# Reading mutations in a minibinder against a dehydratase subunit

The target is the dehydratase medium subunit from Desulfofundulus.

Target sequence: MSPVYARWTGERPAVVLMCPGRNVSEVLRREILLGLEEEGVPVVVQEGNGDAEELGHQAARLSPLEVGIGLDGQGKAVIHHRKLRRHQPVFTAHLNLRPEAARIVGTNAARLVKVLPFKSV

Starting binder sequence: MRRRRSRREVFEELLKRLRRLRKKSKNPQKRRQLEFLRVILEYKSPDDEEMVRRVRRFIESFEQ

A model of the two together, with the target as the first chain:
């Protein structure tokens, strides 16, 4: 369902972070959220299905800011945009290999909204 | 004598600068972001002044 876009009247626009309902790292999710918070960009967490790219693309389509983040159960995170093809996310990070980059995923999603250069991982 | 550039001229200049920056960048993640901005800008009208302004600021912060 996509009423979120139609219902953003009077509500603060937000990036959407989409994760599976289970088997997702709470630590990685929290770090991503902190990255967005530090940049001052609102975020809403939603449950979804699929790998990180599918999650991120679905999230971007729900987001009034057209930016979504997918974090899957294998620790892969992507930043996606509504206008991109599903398999072509803007940013990809393998947080199972580099968990310290989780904060940067959130930061870079915010920077995508602000049209600022990404921070390096 | 100063001539005010049209919105279309500014728009095309920004697209050219984005392509140039992408060619020079070696960081894959930055290259992807630059390609993304080009794609988004091409969907917009030159009259979308807010998007144009944000892209110009991005380019300026990147080029110094």
């Amino acid at each position: 369902m996509s009423p979120v876009y139609a219902r953003w009247t009077g509500e603060r626009p937000a990036v959407v972070l989409m994760c599976p309902g289970r088997n997702v790292s709470e630590v990685l999710r929290r770090e991503i959220l902190l990255g967005l918070e530090e940049e001052g960009v609102p975020v809403v967490v939603q449950e979804g299905n699929g790998d990180a790219e599918e999650l991120g693309h679905q999230a971007a389509r729900l987001s009034p800011l057209e930016v979504g983040i997918g974090l899957d159960g294998q620790g892969k995170a992507v930043i996606h945009h509504r206008k991109l093809r599903r398999h072509q996310p803007v940013f990809t990070a393998h947080l199972n290999l580099r968990p310290e980059a989780a904060r940067i995923v959130g930061t870079n999603a915010a920077r995508l909204v602000k049209v600022l250069p990404f921070k390096s991982v | 004598m100063r001539r005010r550039r049209s919105r279309r001229e500014v728009f095309e200049e920004l697209l050219k600068r984005l392509r140039r920056l992408r060619k020079k960048s070696k960081n894959p993640q930055k290259r992807r972001q630059l390609e993304f901005l080009r794609v988004i800008l091409e969907y917009k009208s030159p009259d979308d002044e807010e998007m144009v302004r944000r892209v110009r600021r991005f380019i300026e912060s990147f080029e110094q």

Every structure and outcome here reflects a computational view of the interface, with nothing measured in a laboratory.

## Trial 1: I40V

What happens when Ile40, in the binder's second helix, loses one carbon? Predicted affinity falls relative to the starting design, which remains the reference. Isoleucine rests against the target's His81 and Lys83. Valine may be too short to reach them, but the variant cannot be placed reliably enough to tell.

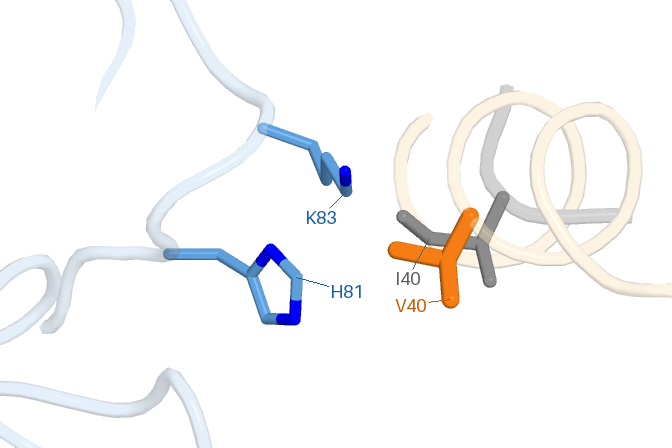
I40V beside target His81 and Lys83, with the old side chain gray, the new one orange and target residues blue. Only one of the repeated predictions is pictured each time, with dashes for its possible hydrogen bonds; the text counts only contacts that most of the models share.

## Trial 2: Q33F

How does an aromatic ring fare in place of the binder's Gln33, also in helix 2? It is predicted to weaken binding greatly. Glutamine hydrogen-bonds to the backbone of target Leu116 and Phe118 while lying against Pro117 and Phe118. The variant's position is uncertain, but a phenylalanine side chain cannot make those bonds, which probably contributes to the loss.

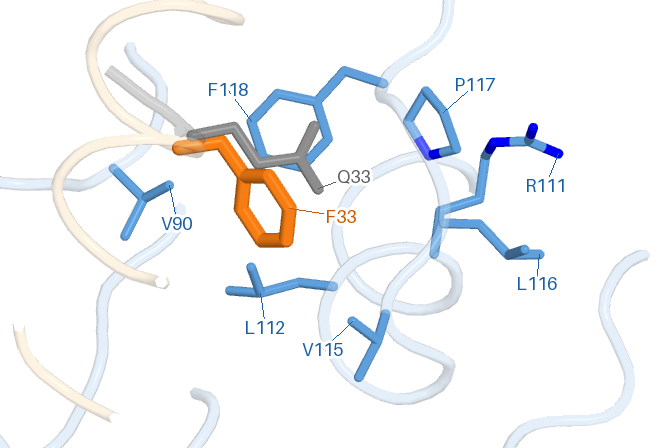
Q33F, laid onto the earlier design's pose, near target Leu116, Pro117 and Phe118.

## Trial 3: Q33L

And what of leucine, which is closer to glutamine in size? This too is computed to be strongly unfavorable, and no dependable binding mode emerges. Ring bulk alone therefore seems an insufficient explanation. Both replacements remove the amide, which can donate a hydrogen bond to the target backbone and accept one from it.

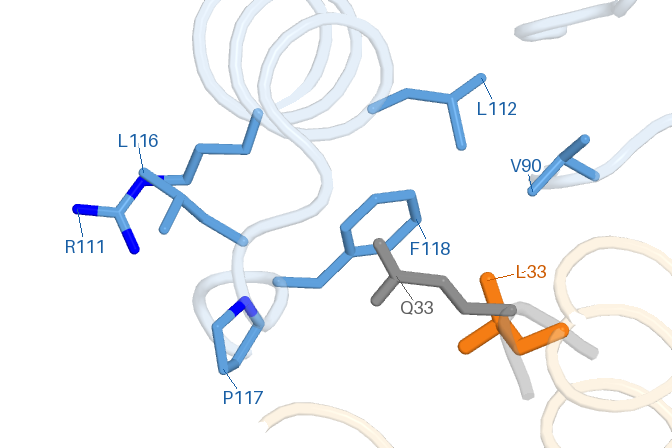
Q33L among target Leu112, Leu116, Pro117 and Phe118.

## Trial 4: F58L

What does leucine do in place of Phe58, in the binder's third helix? The variant is predicted to bind more weakly. The phenylalanine ring spans target Val115, Leu116 and Pro117. A smaller side chain plausibly covers less of this nonpolar stretch, although the new complex is too uncertain to show it.

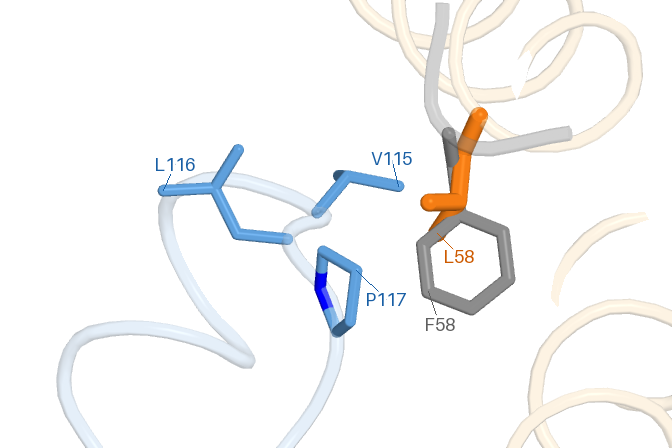
F58L with target Val115, Leu116 and Pro117.

## Trial 5: Q33L+F58R

Suppose leucine at binder position 33 is paired with arginine at 58: what follows? Predicted affinity falls sharply, and the binder has no well-defined placement. The pair removes the backbone-binding amide and puts a charge where a ring covered target Val115 through Pro117. Since Q33L is very costly alone, arginine's share is unknown.

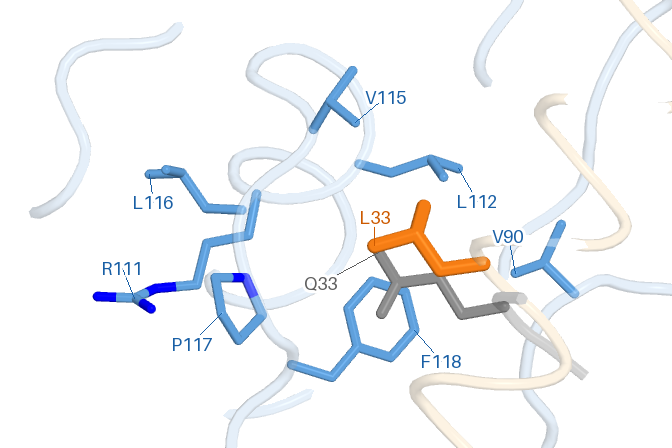
Q33L near target Val115, Leu116, Pro117 and Phe118.

## Trial 6: K30L

What comes of replacing Lys30 in binder helix 2 with leucine? The mutation is predicted to strengthen binding greatly, and this design becomes the reference. Neither residue touches the target consistently, although the neighboring binder Gln29 gains contact with target Phe118. Leucine favors helices and removes a charge from a very basic segment, so it may steady the binding helix. Direct contacts do not explain a gain this large.

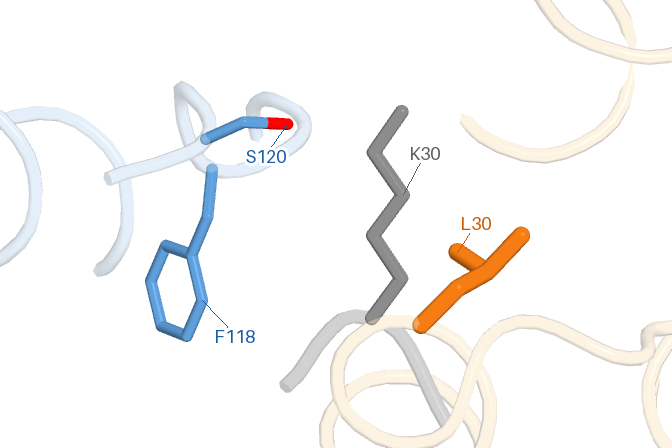
K30L with target Phe118 and Ser120.

## Trial 7: Q29H

With Leu30 in place, how does histidine serve at binder position 29? It is predicted to impair binding severely, so Gln29 stays. Glutamine lies against both Phe91 and Phe118 of the target, whereas histidine keeps only Phe91. In this particular design, the stiffer side chain may be unable to bridge the two rings.

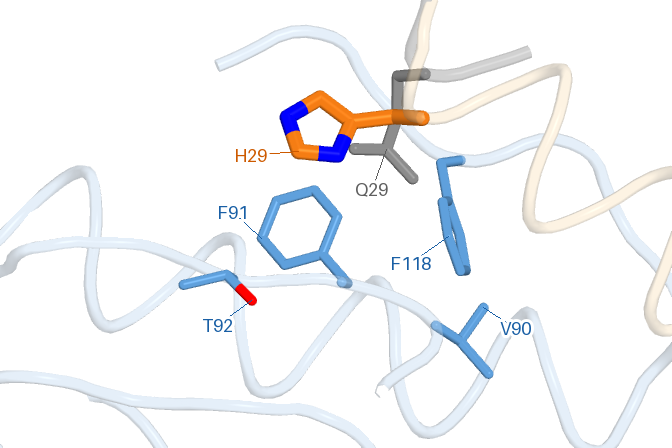
Q29H near target Phe91, Thr92 and Phe118.

## Trial 8: R32K+Q33K+M51R

What if the binder takes lysines at 32 and 33 in helix 2 and arginine at 51 in helix 3? The combination is computed to be highly unfavorable, with no trustworthy arrangement on the target. In the reference, Arg32 hydrogen-bonds to the backbone of target Pro89 and touches Val90, while Met51 only grazes target Val115. Losing Gln33 and its backbone bonds is a likely cause, but the three effects cannot be separated.

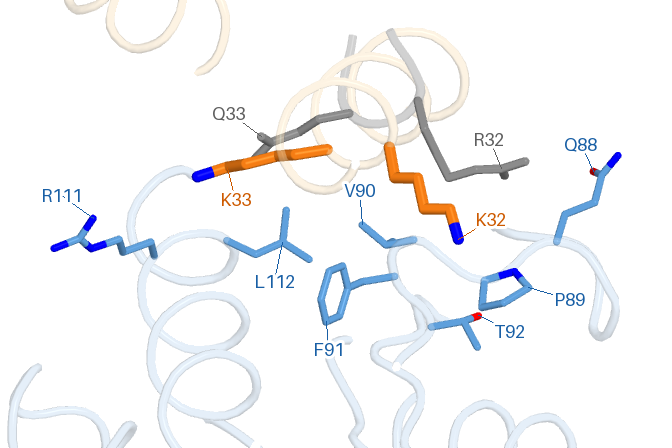
Q33K and R32K with target Pro89, Val90 and Leu112.

## Trial 9: F36L

How does the binder respond when Phe36, in the middle of helix 2, becomes leucine? Predicted affinity rises, and F36L joins K30L in the reference. Leucine meets the same target residues, His81, Leu84, Val90 and Leu112, while binder Ile40 loses its contact with target Lys83. A smaller, branched side chain may settle more comfortably into this largely nonpolar patch, though the contacts alone do not show why.

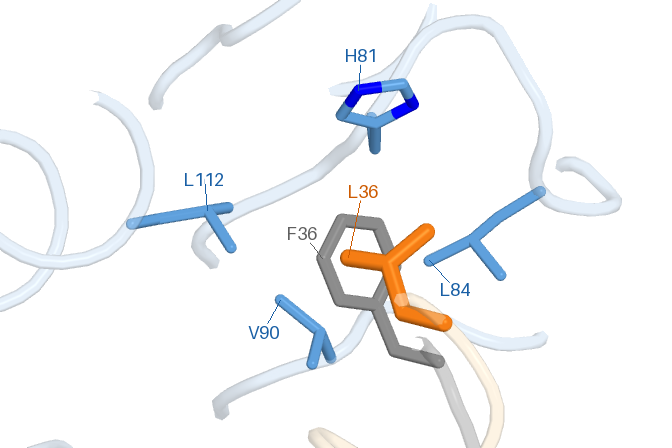
F36L among target His81, Leu84, Val90 and Leu112.

## Trial 10: Q29H

What does histidine at 29 do in the binder that now carries Leu36? Predicted affinity is essentially unchanged, and the reference keeps glutamine. Here Gln29 touches only target Phe91, so there is no Phe118 contact to lose. Histidine retains Phe91 and bonds to the backbone of target Thr92, while binder Gln33 picks up target Pro117. The contrast with trial 7 suggests that a mutation's effect depends on its surroundings.

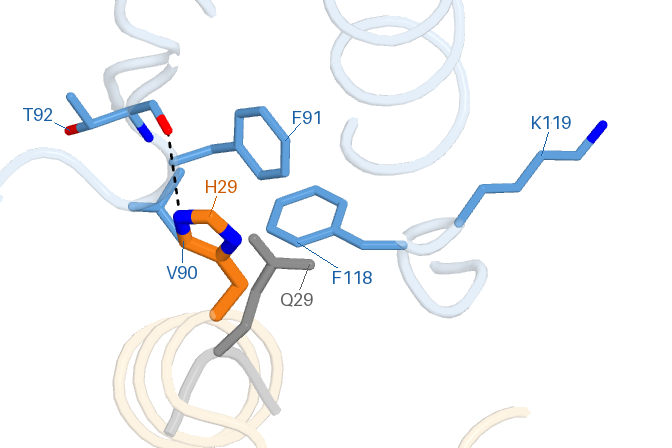
Q29H with target Val90, Phe91, Thr92 and Phe118.

## Trial 11: Y43G+S61L

What results from removing the binder's Tyr43 side chain in helix 2 while enlarging Ser61 to leucine in helix 3? The pair is predicted to improve binding, and both mutations enter the reference. Glycine gives up tyrosine's contact with target Lys83, whereas leucine sits against target Pro117, which serine hardly reaches. Covering the nonpolar proline ring is an appealing explanation, but neither mutation is tested alone.

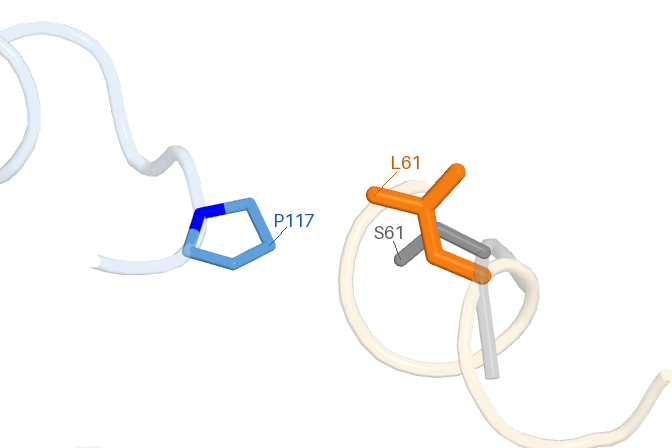
S61L beside target Pro117.

## Trial 12: R54Y

How does tyrosine compare with Arg54 in binder helix 3? The variant is predicted to bind far more weakly and is set aside. Both residues touch target Val115, so the contacts leave this unexplained. Arginine's flexibility or charge may matter in ways that a rigid, neutral ring cannot reproduce.

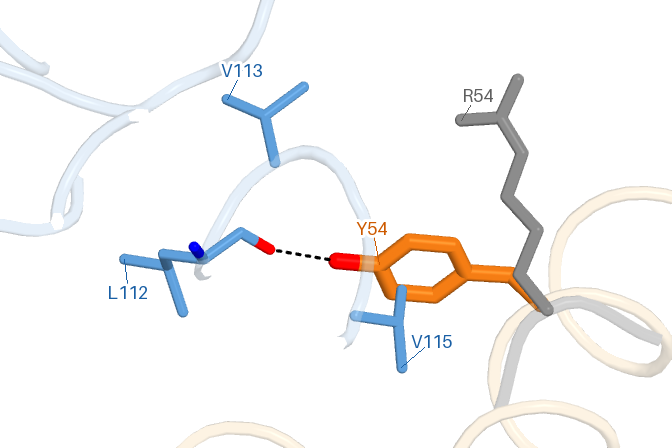
R54Y, with the old binder laid onto the new pose, near target Leu112, Val113 and Val115.

## Trial 13: Q33M+L36V+I40L

What happens when one face of binder helix 2 receives methionine, valine and leucine together? Predicted affinity falls steeply, and the reference stands. Met33 touches target Leu112 and Phe118 but lacks glutamine's backbone bonds. Val36 keeps only Val90 from the target patch that leucine fills, and binder Gln29 loses a hydrogen bond to that valine's backbone.

Binder Leu40 reaches target Lys83 as well as His81, while binder Val39 shifts from Lys83 to Leu84. The lost bonds and thinner packing at 36 probably outweigh these new contacts, though no single mutation can be blamed.

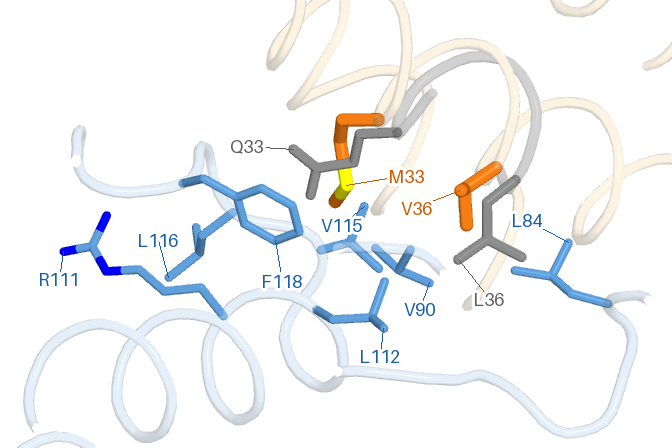
Q33M and L36V near target Val90, Leu112, Leu116 and Phe118.

## Trial 14: S6T+Q29H+E63S

How does histidine at 29 fare alongside threonine at 6, in a binder loop, and serine at 63, in helix 3? The set is computed to be favorable, and all three mutations pass into the reference. Histidine keeps target Phe91, gives up Phe118 and moves the backbone hydrogen bond from Val90 to Thr92. Binder Leu30 now covers target Phe118, and binder Ile40 regains target Lys83.

Leu30 may thus make up for what histidine surrenders. Positions 6 and 63 have no lasting target contact before or after, yet indirect effects are possible, so the credit belongs to the set.

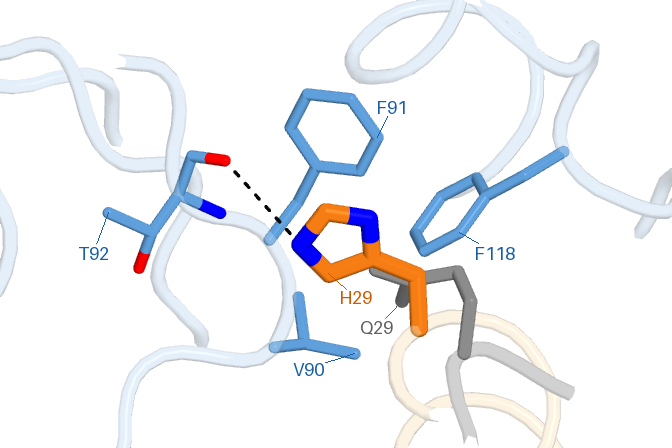
Q29H beside target Val90, Phe91, Thr92 and Phe118.

## Trial 15: Q33L+L36E

What is the effect of leucine at binder position 33 combined with glutamate at 36? The pair is predicted to weaken binding drastically and is not kept. No reliable complex emerges, so the explanation rests on chemistry. The amide that bonds to target Leu116 and Phe118 is gone again, and a carboxylate would be costly to bury against Leu84, Val90 and Leu112. Glutamate's own contribution is not isolated.

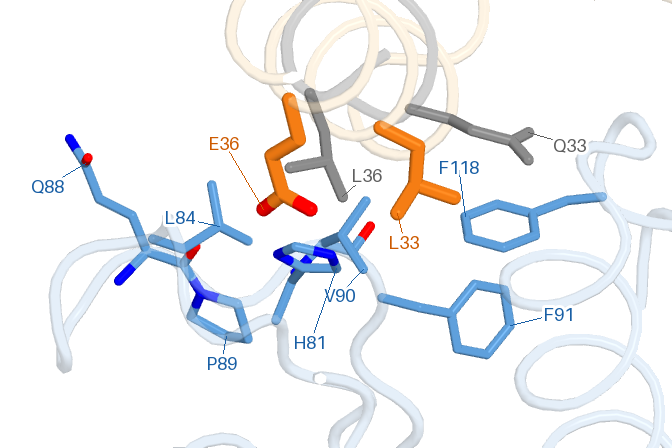
Q33L and L36E, laid onto the earlier design's pose, near target His81, Leu84, Val90 and Phe118.

## Trial 16: H29A+R32P

Where do alanine at 29 and proline at 32 leave the binder? They are predicted to impair binding, so the reference is unchanged. Alanine loses histidine's contact with target Phe91 and its bond to Thr92. Proline touches target Val90 just as arginine does, but it lacks a backbone amide hydrogen and may distort helix 2. Either mutation could account for the decline.

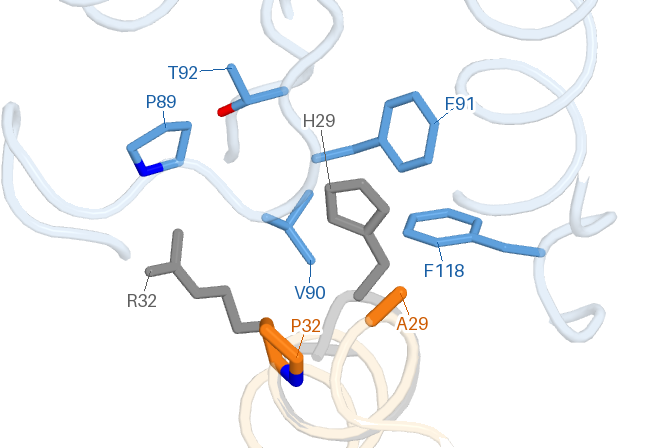
H29A and R32P with target Val90, Phe91 and Thr92.

## The resulting design and what the target asks of it

The best design is the reference from trial 14, carrying S6T+Q29H+K30L+F36L+Y43G+S61L+E63S. It is predicted to bind far more tightly than the starting design, and its interface is modelled with confidence.

Final binder sequence: MRRRRTRREVFEELLKRLRRLRKKSKNPHLRRQLELLRVILEGKSPDDEEMVRRVRRFIELFSQ

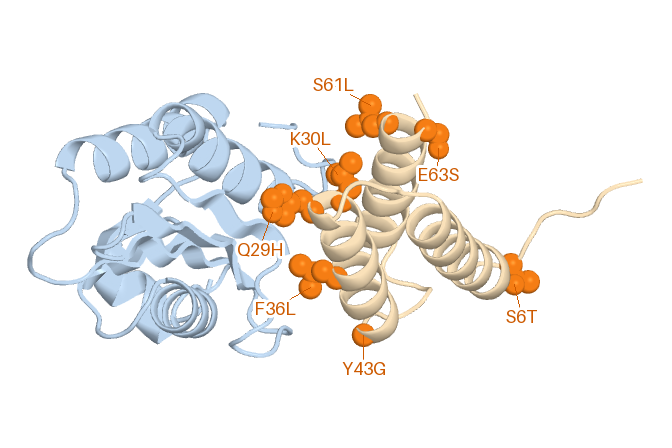
The whole final complex, with the target pale blue, the binder pale orange and side chains that differ from the start as orange spheres.

The predictions favor a polar anchor surrounded by well-fitted nonpolar side chains. The anchor is binder Gln33, whose amide bonds to the backbone of target Leu116 and Phe118. Along the same helix, they favor leucine at 30 beside target Phe118, leucine at 36 against His81, Leu84, Val90 and Leu112, and isoleucine over valine at 40 against His81 and Lys83. Position 29 accepts glutamine or, depending on the rest of the binder, histidine against target Phe91.

On helix 3, the predictions favor Arg54 beside target Val115 and the Phe58 ring across Val115 to Pro117, with binder Leu61 and Phe62 also covering that proline. They argue most consistently against replacing Gln33, and also against shrinking Phe58 or putting tyrosine at 54. Valine or glutamate at 36, alanine at 29 and proline at 32 look risky too, though that evidence comes only from combined mutations.